Side-chain substitutions in a minibinder against 6-carboxy-5,6,7,8-tetrahydropterin synthase

The target was 6-carboxy-5,6,7,8-tetrahydropterin synthase from Legionellaceae.

Target sequence: MHHLMLRKNFIAQHFLIGKDFGAENLRHSHHYSFELEIENTKLDPFNFLIDIVEVRTHIDQLISYFQDKILNELPEFKNQNPSLELFSKILWQKFNNHIELPVDSQITVRLWEDDIAQASYRENKCA

Starting binder: SFELSSEVRAFILGRLFARYQAILGGDPEFERMKALFERIAREGRDFTDEEYEELRAYFRELLNQ

Folding the sequences together gives this model.
């Protein structure tokens, strides 16, 4: 199984709703590290899993949508807490919907918050 | 809502055509899709969503082979 990972750092803001989370109920910034891992058993005729420049372009565009935003104001987080878990899932879904991947590729998003906490998301292919 | 700009679409598609030129240059379907891409670039206009989906679907099929 070949593994390829690309990483990009960014800053965004959020606040938590629904109960007393103390200071977290106020708008605050986090430093995020986004990791996108692609896995496949196969390589192309040039021994690449995928074009890294293409993947990096998709990552740059995806991250620019969230970078420097108040996450709660984006439609993806309407009436939802922008938890690390939900954010990683949303990033996975958007990346997967916009890129054309080689057949049988698996992708995993890992998202770090302030270099302390990490959440990850992947989907299992069924059948 | 997140969407790719037409300039980024053109960049991504351009890389795909360049990558597969050595393998598929002269293939009738490849040359037809490349001609579509090059015509839009020559006209200096944005891809319609339909044109982008046609080009994207071609590479989706290619990558699933």
């Amino acid at each position: 199984m070949h593994h390829l990972m690309l990483r990009k750092n960014f800053i965004a803001q959020h606040f938590l709703i629904g109960k007393d989370f103390g200071a977290e109920n106020l708008r605050h910034s986090h430093h995020y590290s986004f990791e996108l891992e692609i896995e496949n058993t196969k390589l192309d005729p040039f021994n690449f899993l995928i074009d890294i420049v293409e993947v990096r372009t998709h990552i740059d565009q995806l991250i620019s949508y969230f970078q420097d935003k108040i996450l709660n104001e984006l439609p993806e987080f309407k009436n939802q807490n922008p938890s690390l878990e939900l954010f990683s899932k949303i990033l996975w879904q958007k990346f997967n919907n916009h890129i054309e991947l080689p057949v049988d590729s698996q992708i995993t998003v890992r998202l770090w918050e302030d270099d302390i906490a990490q959440a990850s998301y992947r989907e299992n292919k069924c059948a | 809502s997140f969407e790719l700009s037409s300039e980024v679409r053109a960049f991504i598609l351009g890389r795909l055509f360049a990558r597969y030129q050595a393998i598929l240059g002269g293939d009738p379907e490849f040359e037809r899709m490349k001609a579509l891409f090059e015509r839009i670039a020559r006209e200096g206009r944005d891809f319609t969503d339909e044109e982008y989906e046609e080009l994207r679907a071609y590479f989706r099929e290619l990558l699933n082979q």

All structures and outcomes here were computed, and none was confirmed by experiment.

When Phe11→Met was introduced into helix 1 of the starting binder, predicted binding loosened. The phenylalanine had rested against target Val53 and Thr57, whereas the variant could not be placed reliably on the target. Methionine is also hydrophobic, so the loss suggested that this patch favored a broad, rigid ring over a flexible chain. The starting design remained the current lead.

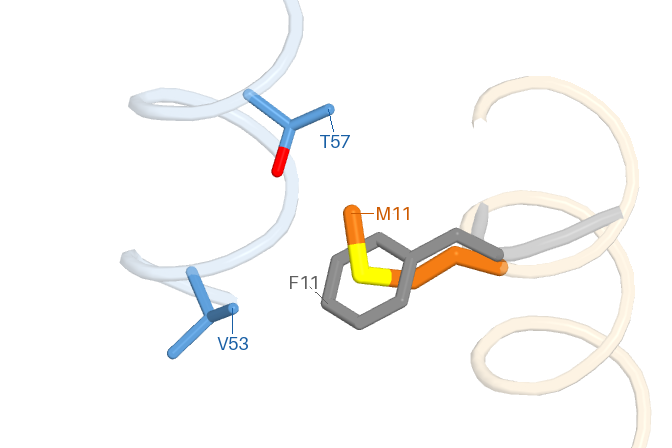
Phe11→Met beside target Val53 and Thr57, with the old side chain in gray, the new one in orange and target residues in blue. These views use one predicted model apiece and draw its polar contacts as dashes; only those that persist from model to model count as bonds in the text.

Bearing Arg19→Ala in helix 1, the binder was predicted to hold the target less strongly. Arginine had formed a salt bridge with target Asp44 and leaned on Ile50. Alanine has neither the charge nor the reach for this, which may explain why no dependable binding arrangement emerged. The substitution was dropped.

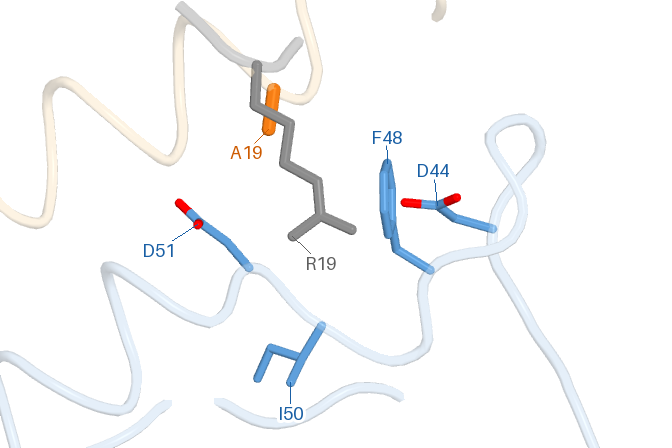
Arg19→Ala with target Asp44, Phe48, Ile50 and Asp51.

Phe2→Leu, in the binder's opening loop, amounted to a loss for modelled binding. The ring had nestled among target Gln61, Leu62, Tyr65 and His98. The variant's position on the target was uncertain, but a smaller, nonaromatic side chain plausibly covered that surface less well. Phe2 stayed.

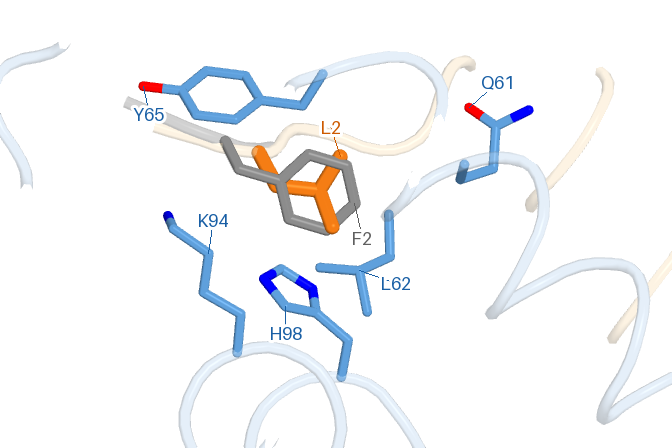
Phe2→Leu with target Gln61, Leu62, Tyr65, Lys94 and His98.

With Ile12→Asn in helix 1, the current lead remained the better predicted binder. Isoleucine had lain against Glu54, Thr57 and His58 on a target helix. Burying a polar amide is costly unless it finds hydrogen-bond partners, a possible explanation here, although the variant's complex was too uncertain to check.

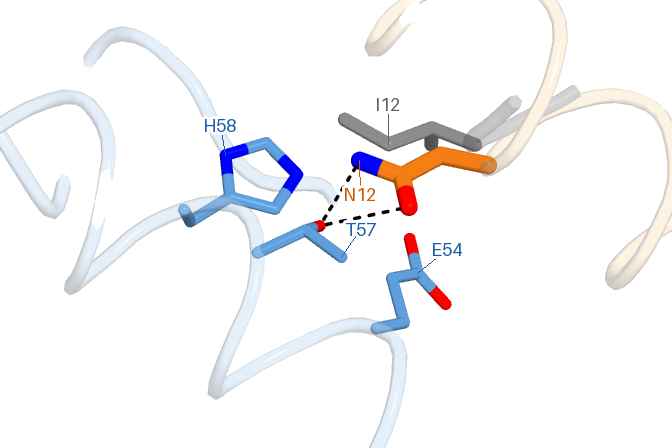
Ile12→Asn with target Glu54, Thr57 and His58.

Set against the current lead, Val8→His in helix 1 was predicted to be far weaker, and it was discarded. The compact valine had sat against target Gln61. No trustworthy placement was found with histidine, whose larger, polar ring may have crowded a spot where the helices approached closely.

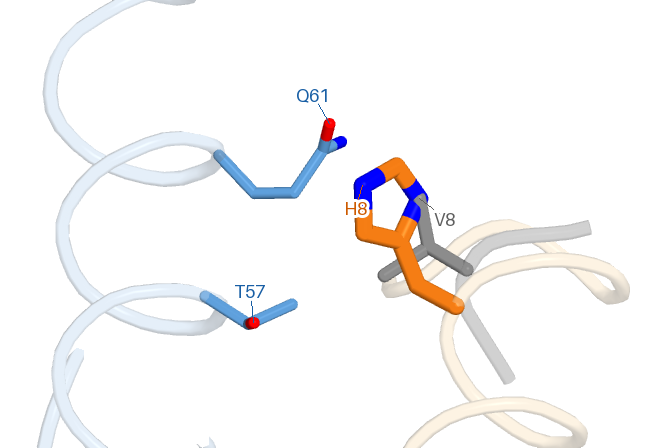
Val8→His with target Thr57 and Gln61.

Introducing Arg19→Tyr gave much tighter predicted binding. In place of arginine's salt bridge to target Asp44 and its contact with Ile50, tyrosine hydrogen-bonded to Asp44 and lay against that residue, Phe46, Phe48 and Asp51. Unlike alanine, it kept a polar link to the aspartate, and the added aromatic packing probably helped.

Elsewhere, binder Leu4 and Arg15 gained packing against target His98 and Asp51, respectively, while binder Ile12 and Arg56 lost theirs against target Glu54 and Glu100. This variant became the current lead.

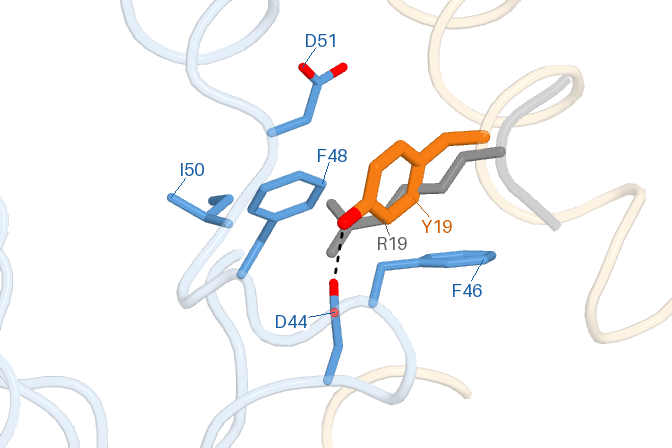
Arg19→Tyr with target Asp44, Phe46, Phe48, Ile50 and Asp51.

Carrying Leu16→Arg in helix 1, the binder had about the same predicted affinity. Leucine had simply touched target Glu54. Arginine kept that contact, added a salt bridge to it, and reached target Glu100, hydrogen-bonding to its backbone. Binder Ile12 also regained contact with target Glu54. The cost of ordering a long, charged side chain and stripping away its water may have offset these additions. The current lead kept Leu16.

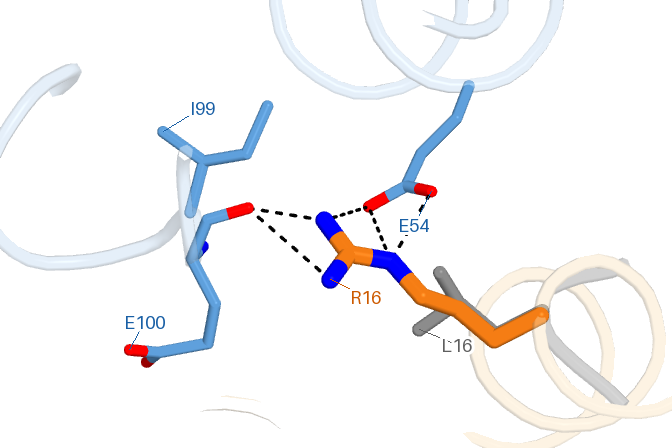
Leu16→Arg with target Glu54, Ile99 and Glu100.

Once Leu4→Tyr was made in the opening loop, the current lead was outperformed in predicted binding. Leucine had contacted target Gln61 and His98. Tyrosine preserved both and extended to target His58, adding packing and a hydrogen bond. A ring tipped with a hydroxyl seemed well suited to these polar neighbors, and Tyr4 joined Tyr19 in the new current lead.

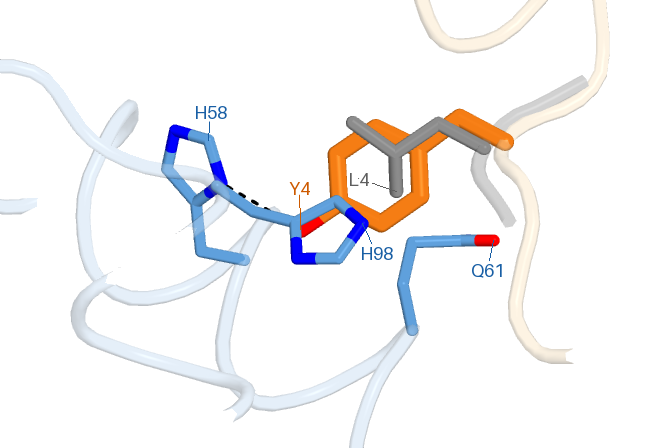
Leu4→Tyr with target His58, Gln61 and His98.

Compared with the current lead, the combination of Phe2→Glu, Ile12→Leu, Tyr19→Arg and Ile23→Glu was computed to bind far more weakly. Binder Phe2 had covered target Gln61, Leu62, Tyr65, Lys94 and His98, while binder Ile23, in helix 1, had met target Pro45 and Phe46. Glutamate would be expected to suit neither of these partly hydrophobic patches. However, the other substitutions altered the side chains facing target Thr57, His58 and Asp44, and no reliable complex emerged, so the blame could not be assigned. The set was rejected.

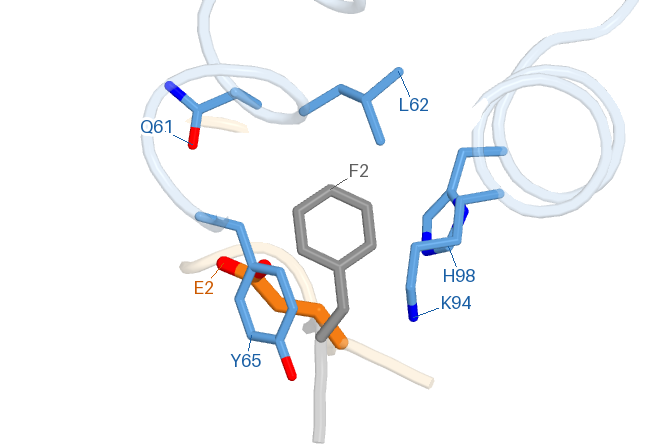
Phe2→Glu with target Gln61, Leu62, Tyr65, Lys94 and His98, the variant overlaid on the earlier design's pose.

When Leu16→Arg, Tyr19→Arg, Phe47→Ile and Leu55→Phe were introduced together, predicted binding tightened. Binder Arg16 again paired with target Glu54 and bonded to the Glu100 backbone, and binder Arg19 recovered its salt bridge to target Asp44 and its contact with Ile50. Binder Ile12 and Arg56 regained packing against target Glu54 and Glu100, respectively. Neither Ile47, in a binder loop, nor Phe55, in helix 3, touched the target consistently, and nor had the residues they replaced.

The contacts alone did not explain the gain, since Arg16 had earlier been neutral and Tyr19 had far surpassed arginine. An indirect effect through the binder's own fold was possible but untested. All four substitutions passed into the current lead.

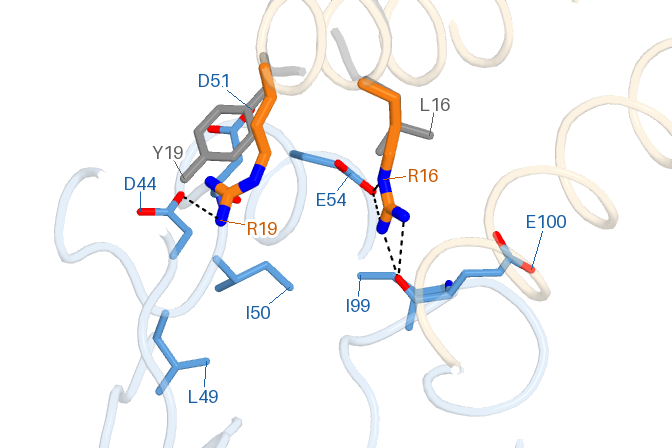
Tyr19→Arg and Leu16→Arg with target Asp44, Leu49, Ile50, Asp51, Glu54, Ile99 and Glu100.

Bearing Arg60→Tyr in helix 3, the binder was expected to bind less strongly. Arginine had lain along target Glu100 and formed a salt bridge with it, whereas the uncharged tyrosine only grazed it. Binder Arg16 picked up a salt bridge to that glutamate and binder Asn64 reached target Val103, but these apparently did not compensate. Arg60 was retained.

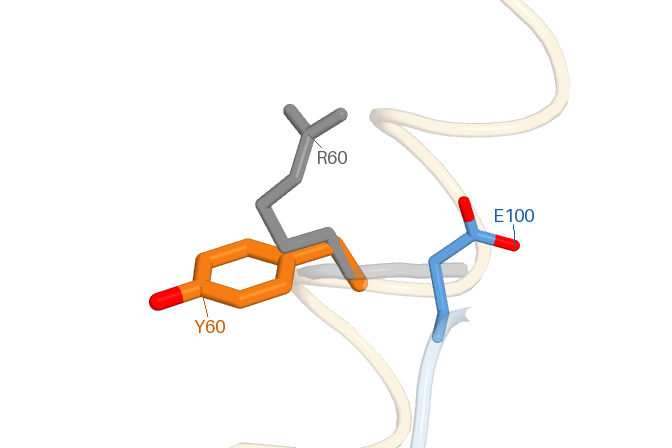
Arg60→Tyr with target Glu100.

Taken together, Ser1→Phe, Phe2→Glu, Val8→Ser and Ile23→Arg were a large loss for modelled binding. Binder Ser1 had made no lasting contact, but Phe1 took over the patch around target Tyr65 that Phe2 had occupied, leaving binder Glu2 just brushing target His98. Binder Ser8 kept valine's contact with target Gln61 and added a hydrogen bond, and the backbone of binder Ser5 bonded to the same glutamine.

Further along helix 1, binder Arg23 lost isoleucine's hold on target Pro45, and binder Ala22 parted from target Phe46. A replacement ring and new hydrogen bonds thus did not rescue the variant, though no single cause was isolated. None of these substitutions was kept.

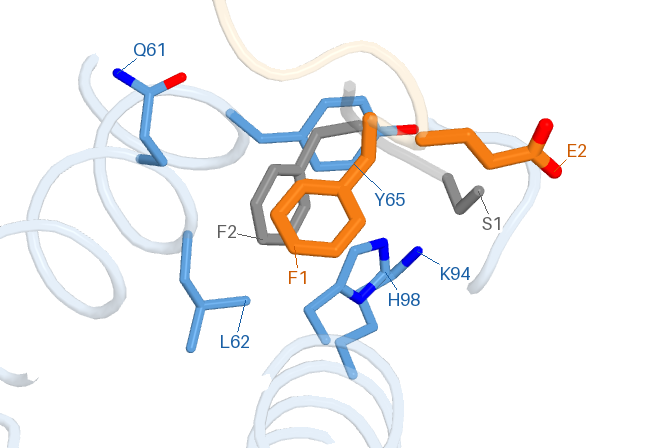
Ser1→Phe and Phe2→Glu with target Gln61, Leu62, Tyr65, Lys94 and His98, the old binder overlaid on the new pose.

After Phe2→Trp, Ile12→Val, Arg16→Met and Leu63→Tyr, the current lead remained by far the better predicted binder. Tryptophan touched the same target residues as phenylalanine. The shorter valine no longer reached target Glu54, and methionine touched Glu54 without arginine's salt bridge or its links to Glu100. In helix 3, binder Tyr63 still lay against target Glu100, Leu101 and Pro102, but the backbone-to-backbone hydrogen bond with target Val103 disappeared. These losses may have added up, but their shares could not be separated.

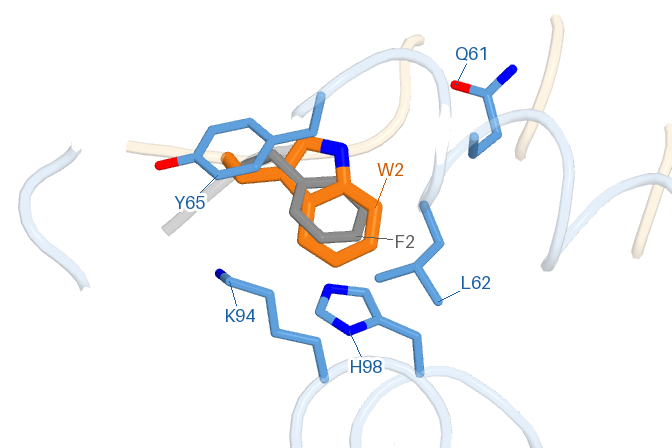
Phe2→Trp with target Gln61, Leu62, Tyr65, Lys94 and His98.

Against the current lead, a variant with Phe11→Tyr, Ile12→Tyr, Arg15→Asn and Arg60→Glu came out far weaker in predicted binding and was set aside. Its placement was unreliable, so only the old contacts offered clues. The tyrosines added bulk and polarity where the binder had fitted against target Val53, Glu54, Thr57 and His58. The other substitutions removed the arginines paired with target Asp51 and Glu100, with Glu60 bringing a like charge. Any of these could have contributed.

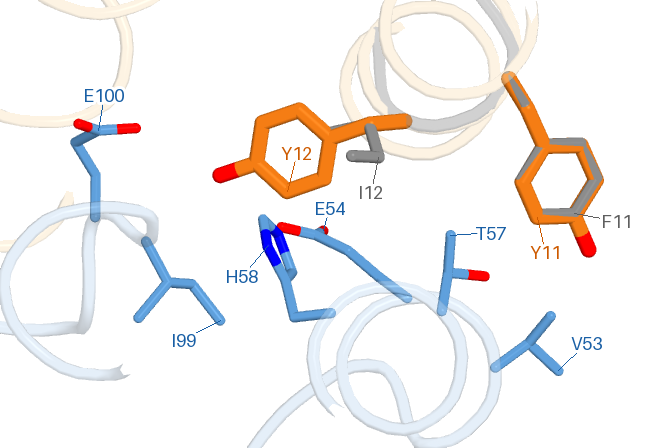
Phe11→Tyr and Ile12→Tyr with target Val53, Glu54, Thr57, His58, Ile99 and Glu100, the variant overlaid on the earlier design's pose.

Introducing Arg15→Glu alone in helix 1 made predicted binding much looser. Glutamate still touched target Val53, but the salt bridge to target Asp51 was gone, and the two acids probably repelled each other. The disturbance spread, as binder Phe2, Ile12 and Arg16 lost packing against target Lys94, His58 and Glu100, respectively, although binder Arg19 gained contact with target Phe48. Arg15 stayed.

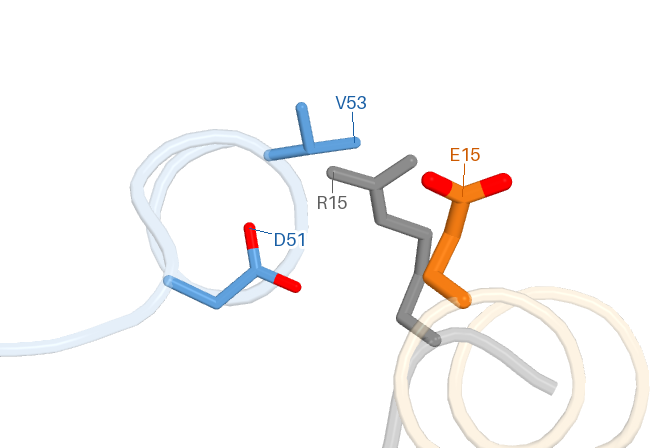
Arg15→Glu with target Asp51 and Val53.

Carrying Arg16→Ile, the binder was modelled as binding less strongly, so Arg16 was kept. Isoleucine still touched target Glu54 but gave up the salt bridge and the links to target Glu100, and binder Ile12 lost contact with that same Glu54. Because leucine had earlier matched arginine without those bonds, lost charge was probably not the whole explanation. Isoleucine's branching near the backbone may have fitted the helix poorly, or the intervening substitutions may have made arginine more useful.

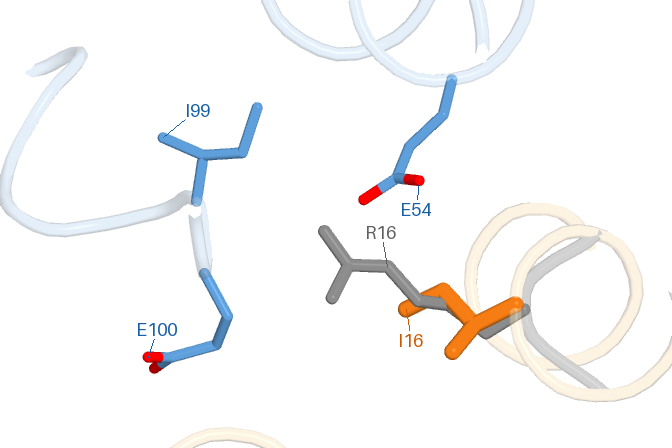
Arg16→Ile with target Glu54, Ile99 and Glu100.

The best design overall differed from the start by Leu4→Tyr, Leu16→Arg, Phe47→Ile and Leu55→Phe, position 19 having returned to arginine. It was predicted to bind far better than the starting binder, and its interface was modelled with confidence.

Final binder: SFEYSSEVRAFILGRRFARYQAILGGDPEFERMKALFERIAREGRDITDEEYEEFRAYFRELLNQ

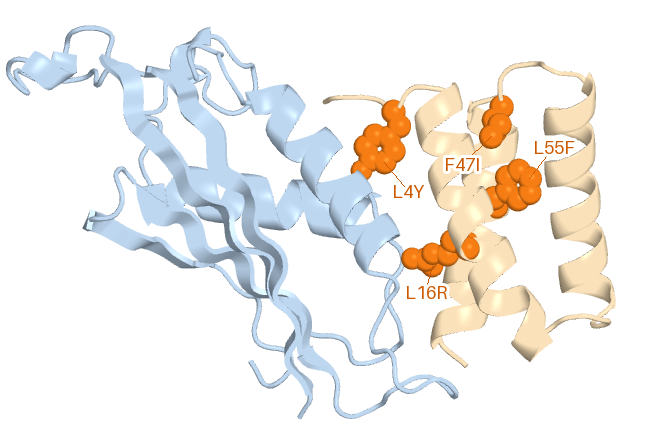
The whole final complex, with the target in pale blue, the binder in pale orange and side chains that differ from the start as orange spheres.

The predictions favored a binder that combined close packing on the target's helices with positive charges facing its acidic residues. In the opening loop, that meant aromatic side chains: Phe2 for the patch around target Tyr65, and Tyr4 for target His58. Along helix 1, it meant compact Val8, aromatic Phe11 and hydrophobic Ile12. Binder Arg15 and Arg60 were favored opposite target Asp51 and Glu100. Position 19 did best with a side chain able to bond to target Asp44, with tyrosine far ahead in the direct comparison and arginine present in the best design. At position 16, facing target Glu54, arginine matched leucine and later beat isoleucine. Binder Ile23 and Leu63 contacted target loops, but were changed only in combinations.

The predictions argued against removing the rings at binder positions 2 and 11, placing histidine at 8 or asparagine at 12, trimming 19 to alanine, or trading the charge at 60 for tyrosine. Among single substitutions, histidine at 8 and the charge reversal at 15 were the most costly to predicted binding.